Side-chain replacements in a minibinder against an Acinetobacter DUF1569 protein

The target, a DUF1569 domain-containing protein from Acinetobacter (possibly just one domain of it): MQDMTSIQNLAQFKQFLMAQQGKTAQTLHWTLAQICEHCAQTILCSMQGYPTLKPLWFRHSIGALILKIFLFRGKMSHNLQAPLVGAKPIEINAQSAIDVLLQSIAQFQSYQGMLQPHFIFGQMSHADYDRYFTLHLKDHFSEVQFCN

The starting binder, 73 residues long: MSEEERRRVRRYAEFMYELAFPFANSEDDEIFDKLEEALDKRLKRDNGDGDDEDEFVDLFLEVIFEFFDLDIQ

Backbone model:
Amino acid sequence: MQDMTSIQNLAQFKQFLMAQQGKTAQTLHWTLAQICEHCAQTILCSMQGYPTLKPLWFRHSIGALILKIFLFRGKMSHNLQAPLVGAKPIEINAQSAIDVLLQSIAQFQSYQGMLQPHFIFGQMSHADYDRYFTLHLKDHFSEVQFCN
Amino acid sequence: MSEEERRRVRRYAEFMYELAFPFANSEDDEIFDKLEEALDKRLKRDNGDGDDEDEFVDLFLEVIFEFFDLDIQ
């Protein structure tokens, strides 16, 4: 069982992921590929934009509060029991899934452009996105067990 | 947490509470009951046990996610 409690930023999560390369993965609900693709897409949207934003009034009030709570607690929760839309392919290459996520993290770390607002939380600094994505990744990866 | 941050969280919680009522319906009555119970629990918290605060925050977030149909994946 990999302990992620010491991971506090994307750089540290990236090192954790690199240590898992070559291992197999067991998951509870989503496959590793689904988790990695979802997390990678979420990170990518911070640079490219989310397709549908909650209204501005929501992002400035309810959304901002939710984000503040997540960052203050140092953990988040989400609906992990929600069924995924459509059938998901059987995971064939765990290494490729990890590589996609690693690429998105590296892209975010080197990104110097204007960050796009999060669809729920609104405008976020690079540091706030880094902290949020770390919490988001830790939450999803809590359902993943890596084995040799 | 600083006194200023505590005041901000309190303002947001009060704002969220006021926003929730105009959108309530009969099925949302249970959601408001959960929120009210969570707020009562927080207001009476004096045990020094962090588990009660985590339960309040979890319930508060659950109510907000249900009320606003939020699917934070």
């Amino acid at each position: 069982m990999q302990d992620m409690t010491s991971i506090q930023n994307l750089a540290q999560f990236k090192q954790f992921l690199m240590a898992q390369q070559g291992k197999t993965a067991q998951t509870l609900h989503w496959t590793l590929a689904q988790i990695c693709e979802h997390c990678a897409q979420t990170i990518l949207c911070s640079m490219q934009g989310y397709p549908t934003l909650k209204p501005l009034w929501f992002r400035h009030s309810i959304g901002a509060l939710i984000l503040k709570i997540f960052l203050f607690r140092g953990k988040m929760s989400h609906n992990l029991q929600a069924p995924l839309v459509g059938a998901k392919p059987i995971e064939i290459n765990a290494q490729s899934a990890i590589d996609v996520l690693l690429q998105s993290i590296a892209q975010f770390q080197s990104y110097q452009g204007m960050l796009q607002p999060h669809f729920i939380f609104g405008q976020m600094s690079h540091a706030d996105y880094d902290r949020y994505f770390t919490l988001h990744l830790k939450d999803h990866f809590s359902e993943v067990q890596f084995c040799n | 947490m600083s006194e200023e941050e505590r005041r901000r969280v309190r303002r947001y919680a009060e704002f969220m509470y006021e926003l929730a009522f105009p959108f309530a319906n009969s099925e949302d009555d249970e959601i408001f009951d959960k929120l009210e119970e969570a707020l009562d629990k927080r207001l009476k918290r004096d045990n020094g046990d962090g588990d009660d605060e985590d339960e309040f925050v979890d319930l508060f977030l659950e109510v907000i996610f249900e009320f606003f149909d939020l699917d934070i994946q």

The site centres on a helical stretch of the target from Leu56 to Arg73, where aromatic and aliphatic side chains mix with polar and basic ones. The target's His38, His136, His140 and loop residues such as Lys75, Ile120 and Phe121 also belong to it. Every structure and binding outcome here comes from computation, and none has been measured.

Each mutant is made from the reference, the best design so far, and compared with it. Its replacements are carried forward only if it becomes the new reference. Replaced residues are always the binder's, and the residues they touch are the target's. The first reference is the starting binder, which has no reliably predicted position on the target.

1. What does F65P/F68Y do? Both phenylalanines sit in the binder's third helix, with no contacts that can be assigned. The mutant is predicted to bind worse. It cannot be placed on the target either, so contacts offer no explanation, though proline lacks a backbone NH and may disrupt the helix.

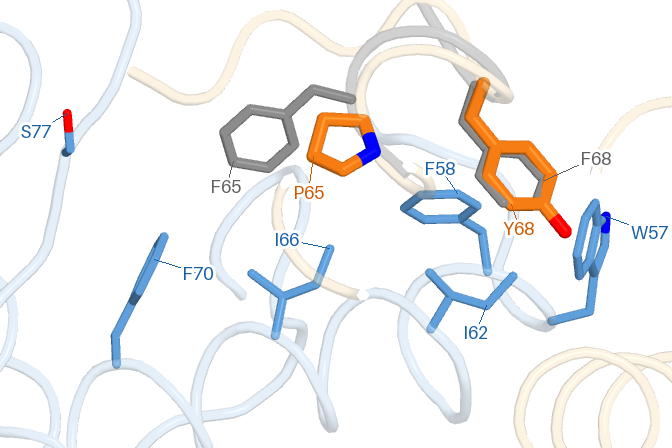
F65P/F68Y near the target's Phe58, Ile62 and Ile66, with old side chains in gray, new ones in orange and target residues in blue. Throughout, dashed lines are the polar contacts of just the one model drawn; a bond that most other predictions lack is treated as absent in the text.

2. How does E5H/L61F fare? Glu5 lies in the first helix and Leu61 in the third, neither with a known partner. The prediction is for worse binding. The docking remains uncertain, leaving no way to tell whether the lost charge or the bulkier ring is responsible.

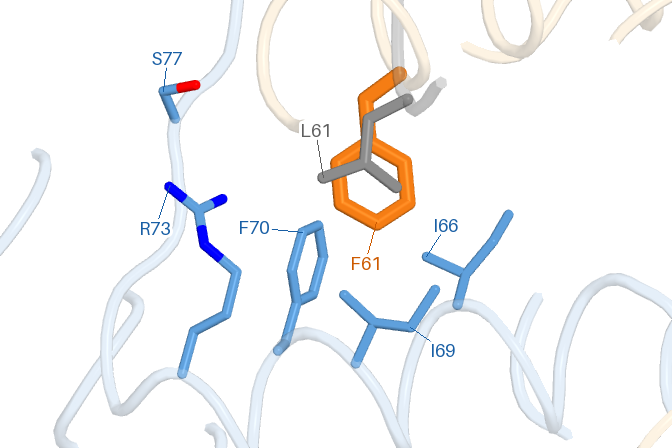
L61F with the target's Ile66, Ile69 and Phe70.

3. What comes of M16A/I72V/Q73N? This shortens Met16 in the first helix and the two last residues of the tail, all without defined contacts. Predicted binding is about the same, and the reference stays. With neither design reliably docked, the tie says little about these positions.

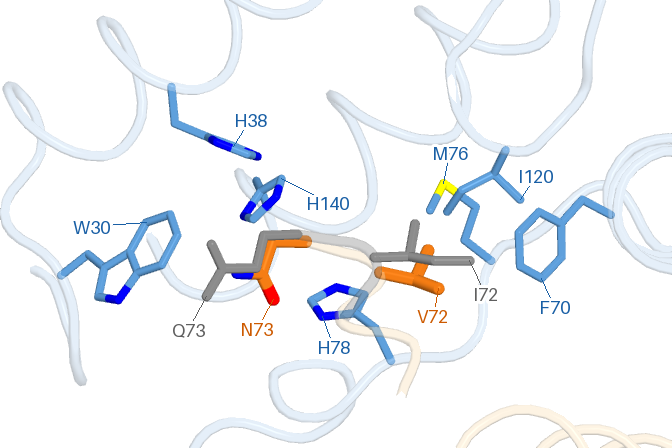
I72V/Q73N with the target's Trp30, His38, Phe70 and Ile120.

4. What is the effect of Y17R/F23Y? Tyr17 is in the first helix and Phe23 in the loop after it, and neither has an identifiable partner. This mutant is predicted to bind far better and becomes the reference. The binder now takes a definite position, with Tyr23 against the target's Leu56, Trp57 and His60, while Arg17 makes no lasting contact. A ring with a polar tip plausibly suits that partly polar patch, but Arg17 could help indirectly, so the credit is shared.

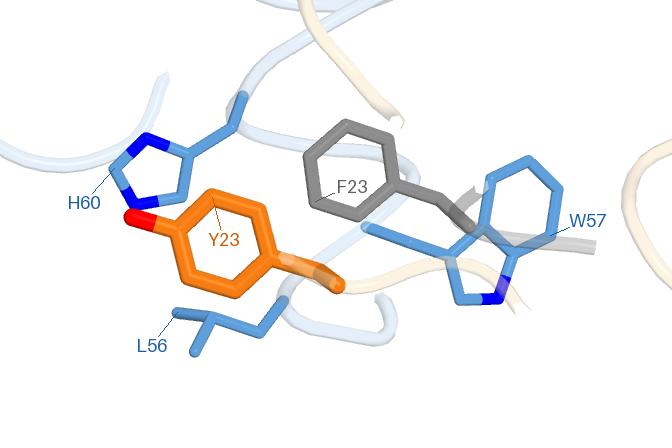
F23Y with the target's Leu56, Trp57 and His60, the two binders superposed.

5. How does A24E/D58Q compare? Ala24, in the loop, grazes the target's Trp57, and Asp58, in the third helix, forms a salt bridge with its Arg73. Predicted binding is far worse, and the binder loses its defined position. Neutral glutamine cannot keep the charge pairing, and glutamate may sit poorly beside the tryptophan ring. Either could be the cause.

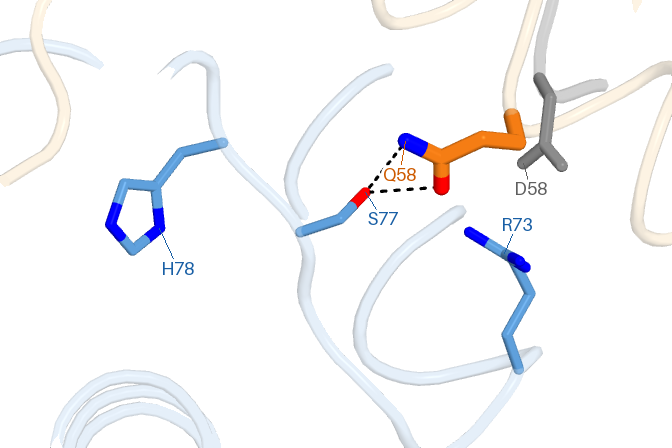
D58Q with the target's Arg73, Ser77 and His78.

6. What happens with D58L/L61I? Asp58 pairs with the target's Arg73, while Leu61 rests against Ile66 and Ile69. The mutant is predicted to bind far worse, with no dependable docking. The salt bridge is again a suspect, though isoleucine, which branches close to the backbone, may also fit less well than leucine.

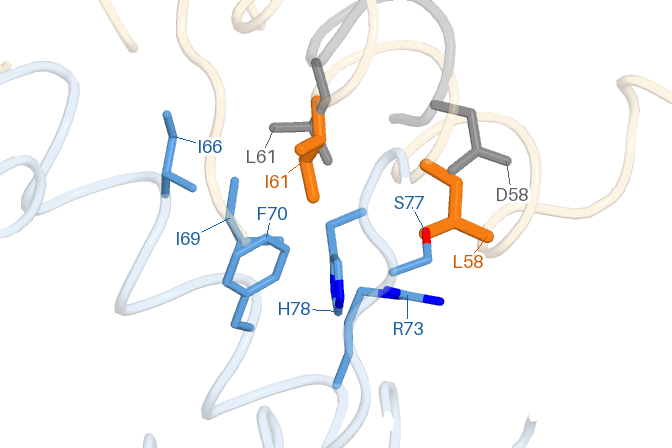
D58L/L61I with the target's Ile66, Ile69 and Arg73.

7. Where does L19H/A24I/I31F lead? Leu19, in the first helix, touches the target's Ser61. Ala24 brushes Trp57, and Ile31, in the second helix, lies against the same ring. Binding is predicted to be far worse, and no clear placement survives. Two larger side chains beside Trp57 may crowd it, but the histidine cannot be excluded.

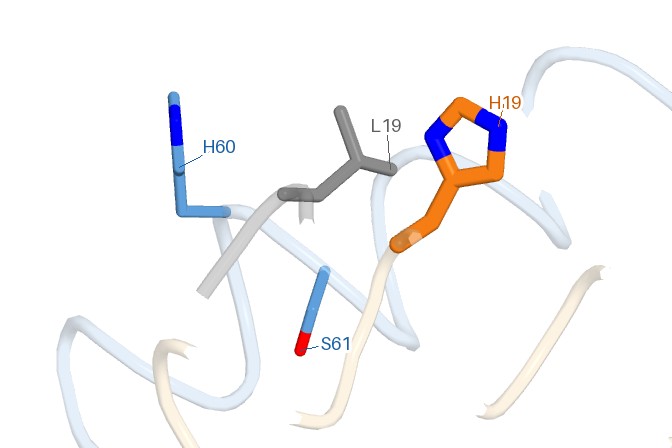
L19H with the target's His60 and Ser61.

8. What does L61K do alone? Leu61 covers the target's Ile66 and Ile69. The lysine mutant is predicted to bind far worse and cannot be docked reliably. This time one replacement is responsible. It probably fails by putting a positive charge on a nonpolar surface, close to the target's own positive Arg73.

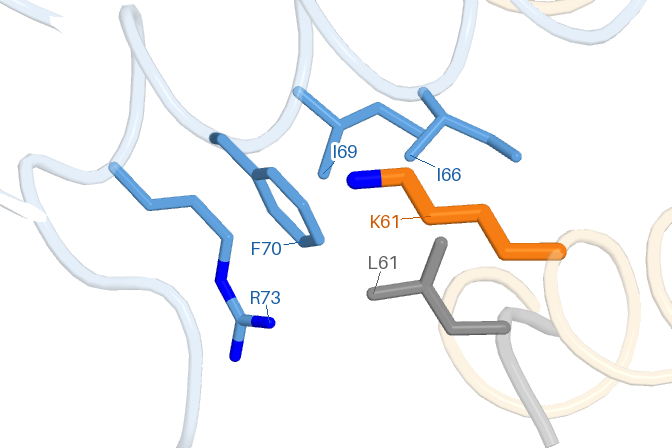
L61K with the target's Ile66, Ile69, Phe70 and Arg73, the two binders superposed.

9. And L19I/Y23R/L61R? Leu19 meets the target's Ser61, Tyr23 its Leu56, Trp57 and His60, and Leu61 its Ile66 and Ile69. The result is far worse predicted binding, with no settled position. Given the lysine result, a charge at 61 might be enough to explain it, although the ring at 23 is lost too.

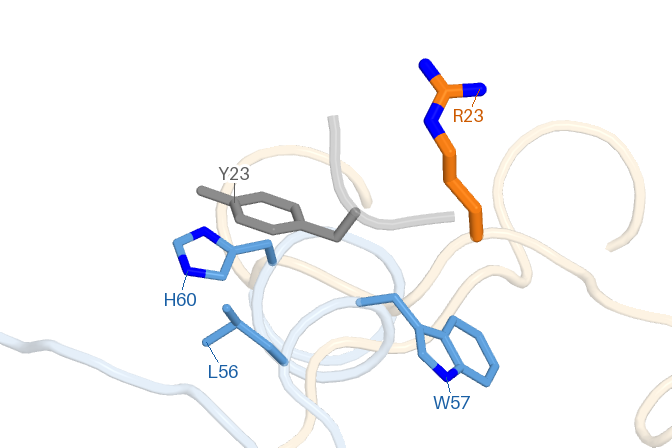
Y23R with the target's Leu56, Trp57 and His60, the two binders superposed.

10. What follows from F32M/L70E? Phe32, in the second helix, contacts the target's Trp57 and Ile62, and Leu70, in the tail, contacts Phe58. This pair is predicted to bind far worse, and the docking becomes uncertain. Trading a flat ring for a flexible chain and a leucine for a charge probably weakens two nonpolar contacts, in unknown proportions.

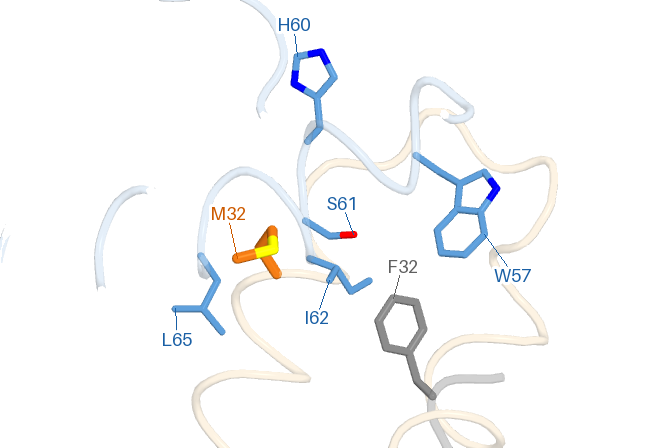
F32M with the target's Trp57 and Ile62, the two binders superposed.

11. What does Y12W change? Tyr12, in the first helix, has no consistent contact with the target. The mutant is predicted to bind better and becomes the reference. Trp12 lies against the target's Leu65 and Ile69, and the binder's Asp28 gains a hydrogen bond to Trp57. The larger double ring appears to reach a nonpolar surface that tyrosine does not.

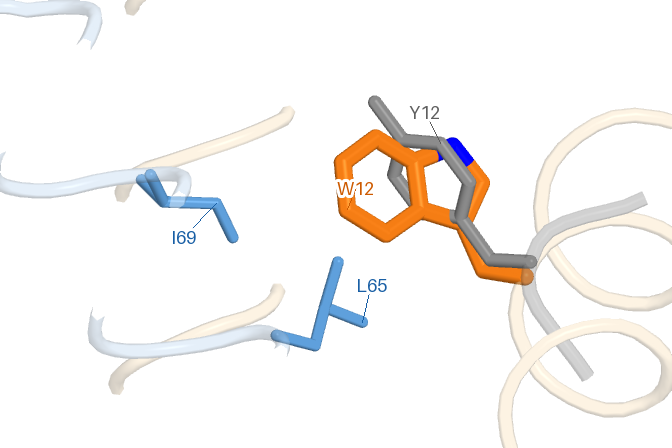
Y12W with the target's Leu65 and Ile69.

12. How does Y23R/L70V/Q73N fare? Tyr23 sits on the target's Leu56, Trp57 and His60, and Leu70 on Phe58. Gln73 touches Trp30 and makes backbone hydrogen bonds to His38 and His136. Predicted binding is far worse. Arg23 finds no stable partner, Val70 touches Phe58 and Ile120, and Asn73 only skims His38, His136 and His140. The binder shifts, gaining some contacts but losing those of its Trp12 with Leu65 and its Met16 with Ile62, among others. Loosened holds at both loop and tail may explain the move.

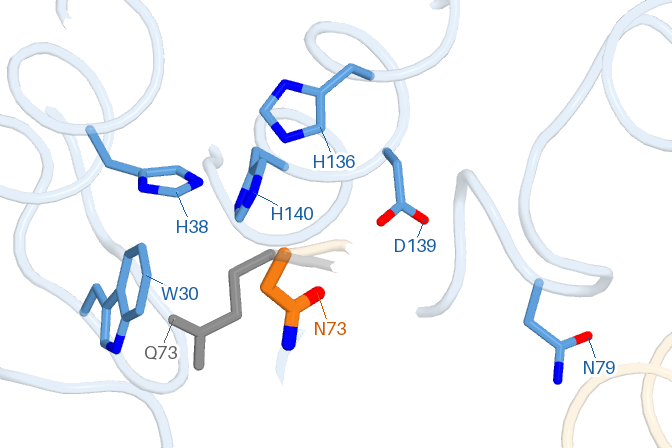
Q73N with the target's Trp30, His38, His136 and His140.

13. What about L70I by itself? Leu70 leans on the target's Phe58, and isoleucine differs only in where it branches. The mutant is predicted to bind far worse. Ile70 still touches Phe58, so the contacts do not explain the drop.

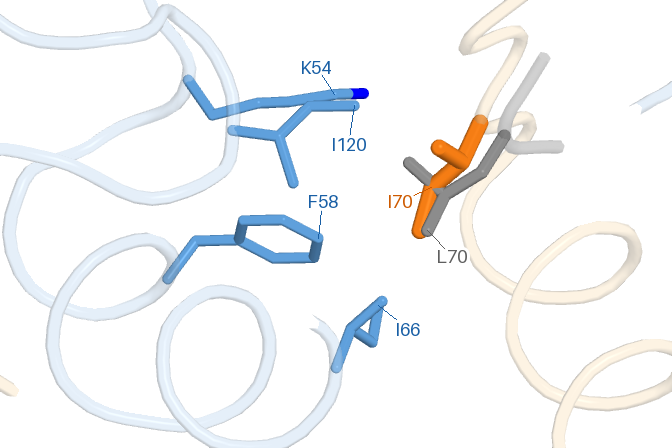
L70I with the target's Phe58, Ile66 and Ile120.

14. What is the effect of A20V/D54E/L61S? Ala20, in the first helix, lightly touches the target's Trp57 and Ser61. In the third helix, Asp54 forms a salt bridge with Arg73, and Leu61 meets Ile66 and Ile69. Far worse binding is predicted, with no trustworthy placement. Small, polar serine probably leaves the isoleucines uncovered, though a bulkier residue 20 or a longer acid at 54 may contribute.

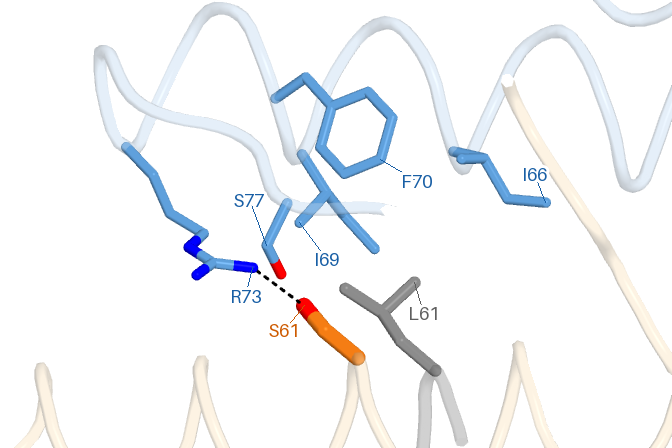
L61S with the target's Ile66, Ile69 and Phe70.

15. How does V57Q/Q73Y compare? Val57, in the third helix, lies against the target's Ile69 and Arg73. The binder's Gln73 touches Trp30 and bonds through its backbone to His38 and His136. The mutant is predicted to bind far worse. Gln57 keeps both neighbours, but Tyr73 retains only the His136 bond. The binder's Ile64 gains Ile66, while its Asp54 loses the Arg73 salt bridge and its Ile72 loses Phe121. Each replacement may disturb its surroundings.

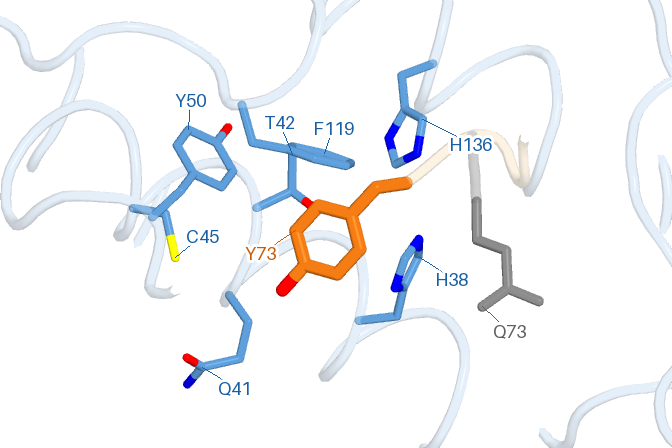
Q73Y with the target's His38, Phe119 and His136.

16. What comes of L19V/L61M? Leu19 touches the target's Ser61, and Leu61 its Ile66 and Ile69. Predicted binding is again far worse. Both new residues keep those partners, Met61 adds Phe70, and the binder's Asp54 gains a backbone hydrogen bond to Arg73. However, its Trp12 loses Leu65, Tyr23 loses Leu56, and Asp28 loses its bond to Trp57. A slightly altered fit may cost more across the interface than it gains locally.

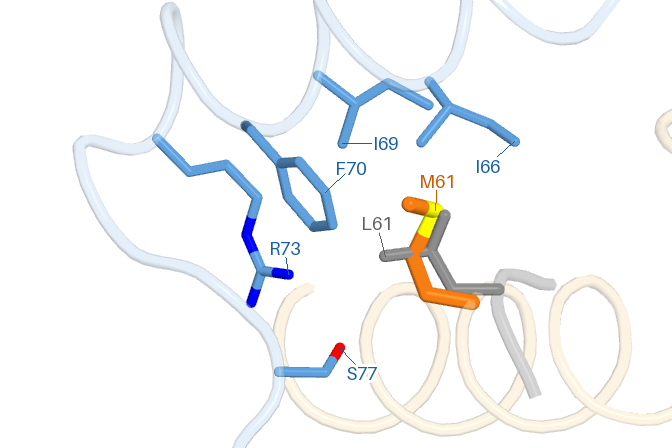
L61M with the target's Ile66, Ile69 and Phe70.

17. What happens with A24N/F32M? Ala24 just reaches the target's Trp57, and Phe32 sits against Trp57 and Ile62. The mutant is predicted to bind far worse. Neither new residue holds a contact. The binder's Asp54 gains a salt bridge with Lys75, but its Tyr23 loses Leu56 and His60 and its Trp12 loses Leu65. The packing around Trp57 seems to support neighbouring contacts as well.

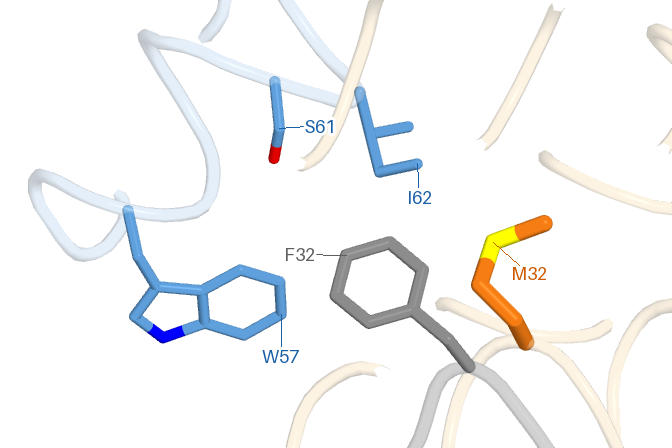
F32M with the target's Trp57, Ser61 and Ile62.

18. Where does F15W/L19A lead? Phe15 touches the target's Leu65, and Leu19, a helical turn away, touches Ser61. This mutant is predicted to bind better and becomes the reference. Trp15 spreads over Ser61, Ala64, Leu65 and Lys68, while Ala19 keeps Ser61. The binder's Met16 also reaches Ser61, and its Asp54 adds a backbone hydrogen bond to Arg73 and a salt bridge with Lys75, although its Leu61 loses Ile66. Alanine may make room for the larger ring, but neither replacement is tested alone.

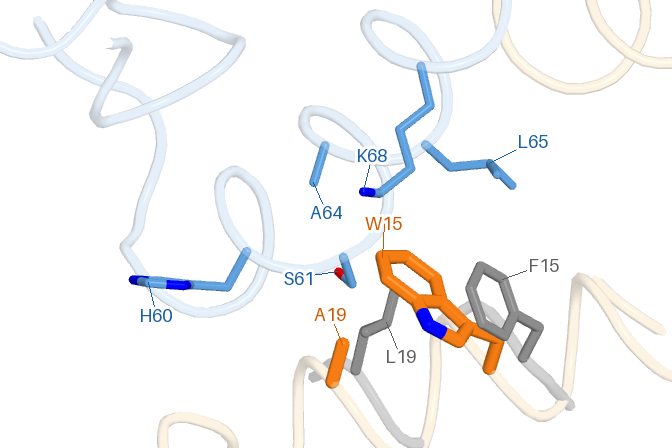
F15W/L19A with the target's Ser61, Ala64, Leu65 and Lys68.

19. What does E27V/I64L/L70I do? Glu27, in the loop, has no lasting contact. Ile64, in the third helix, touches the target's Ile66, and Leu70 touches Phe58. Binding is predicted to be better, and the mutant becomes the reference. Val27 settles on Trp57 as the binder's Asp28 and Ile31 leave it. Leu64 keeps Ile66, and Ile70 meets both Phe58 and Ile120. The binder's Tyr23 gains a hydrogen bond to His60, and its Leu61 adds Ile66 and Phe70. Valine plausibly suits the tryptophan better than glutamate does. Since L70I alone fares far worse in an earlier reference, it either depends on its surroundings or is outweighed here.

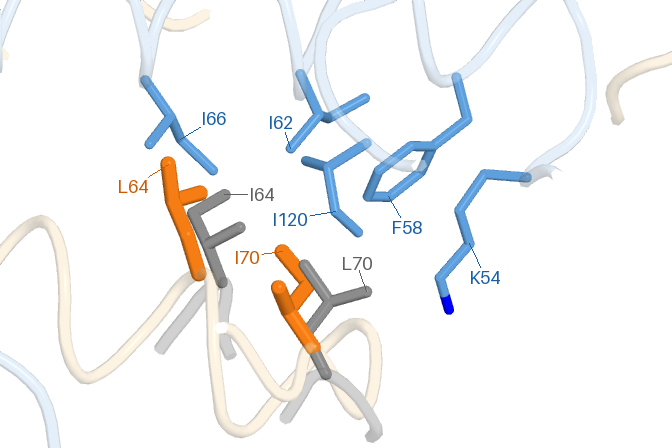
I64L/L70I with the target's Phe58, Ile66 and Ile120.

This last mutant is the best design overall. It carries Y12W/F15W/Y17R/L19A/F23Y/E27V/I64L/L70I, has a confidently modelled interface, and is predicted to bind far better than the start.

Its sequence: MSEEERRRVRRWAEWMREAAFPYANSVDDEIFDKLEEALDKRLKRDNGDGDDEDEFVDLFLEVLFEFFDIDIQ

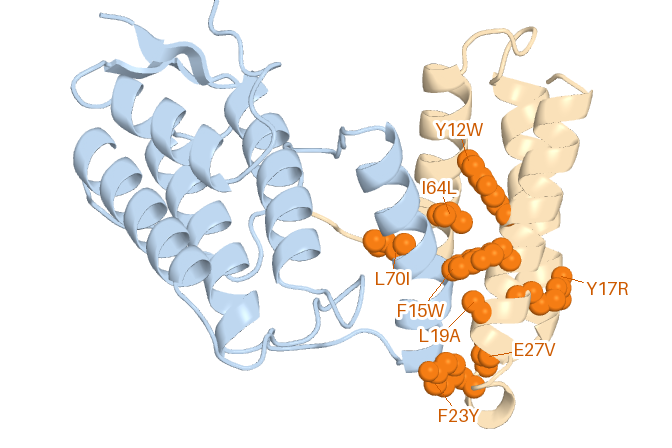
The final complex, with the target in pale blue, the binder in pale orange and the side chains that differ from the start as orange spheres.

What does this target want from a binder? The predictions favor broad nonpolar cover of its helical stretch. In the binder's first helix, that means tryptophan at 12 against Leu65 and Ile69, and tryptophan at 15 paired with a small residue at 19 near Ser61, with Met16 between them. Around the target's Trp57, they favor tyrosine at 23, which also hydrogen-bonds to His60, along with valine at 27 and phenylalanine at 32. Only the gain at 12 is shown in isolation.

In the binder's third helix, the predictions favor leucine at 61, against the target's Ile66, Ile69 and Phe70. Its Phe60, Leu64, Phe65 and Phe68 extend the nonpolar face, and aspartates at 54 and 58 answer the target's Arg73, with Asp54 also reaching Lys75. In the tail, Ile70 and Ile72 together cover the target's Phe58, Phe70, Ile120 and Phe121, and the backbone of Gln73 bonds to His38 and His136.

The clearest thing to avoid is a positive charge at 61. Mutants that remove the acid at 58, lose the ring at 23 or 32, or enlarge Ala24 are also predicted to bind far worse, though always with other replacements present. Even leucine and isoleucine are not freely interchangeable, as position 70 shows, so the predictions favor judging each replacement together with its neighbours.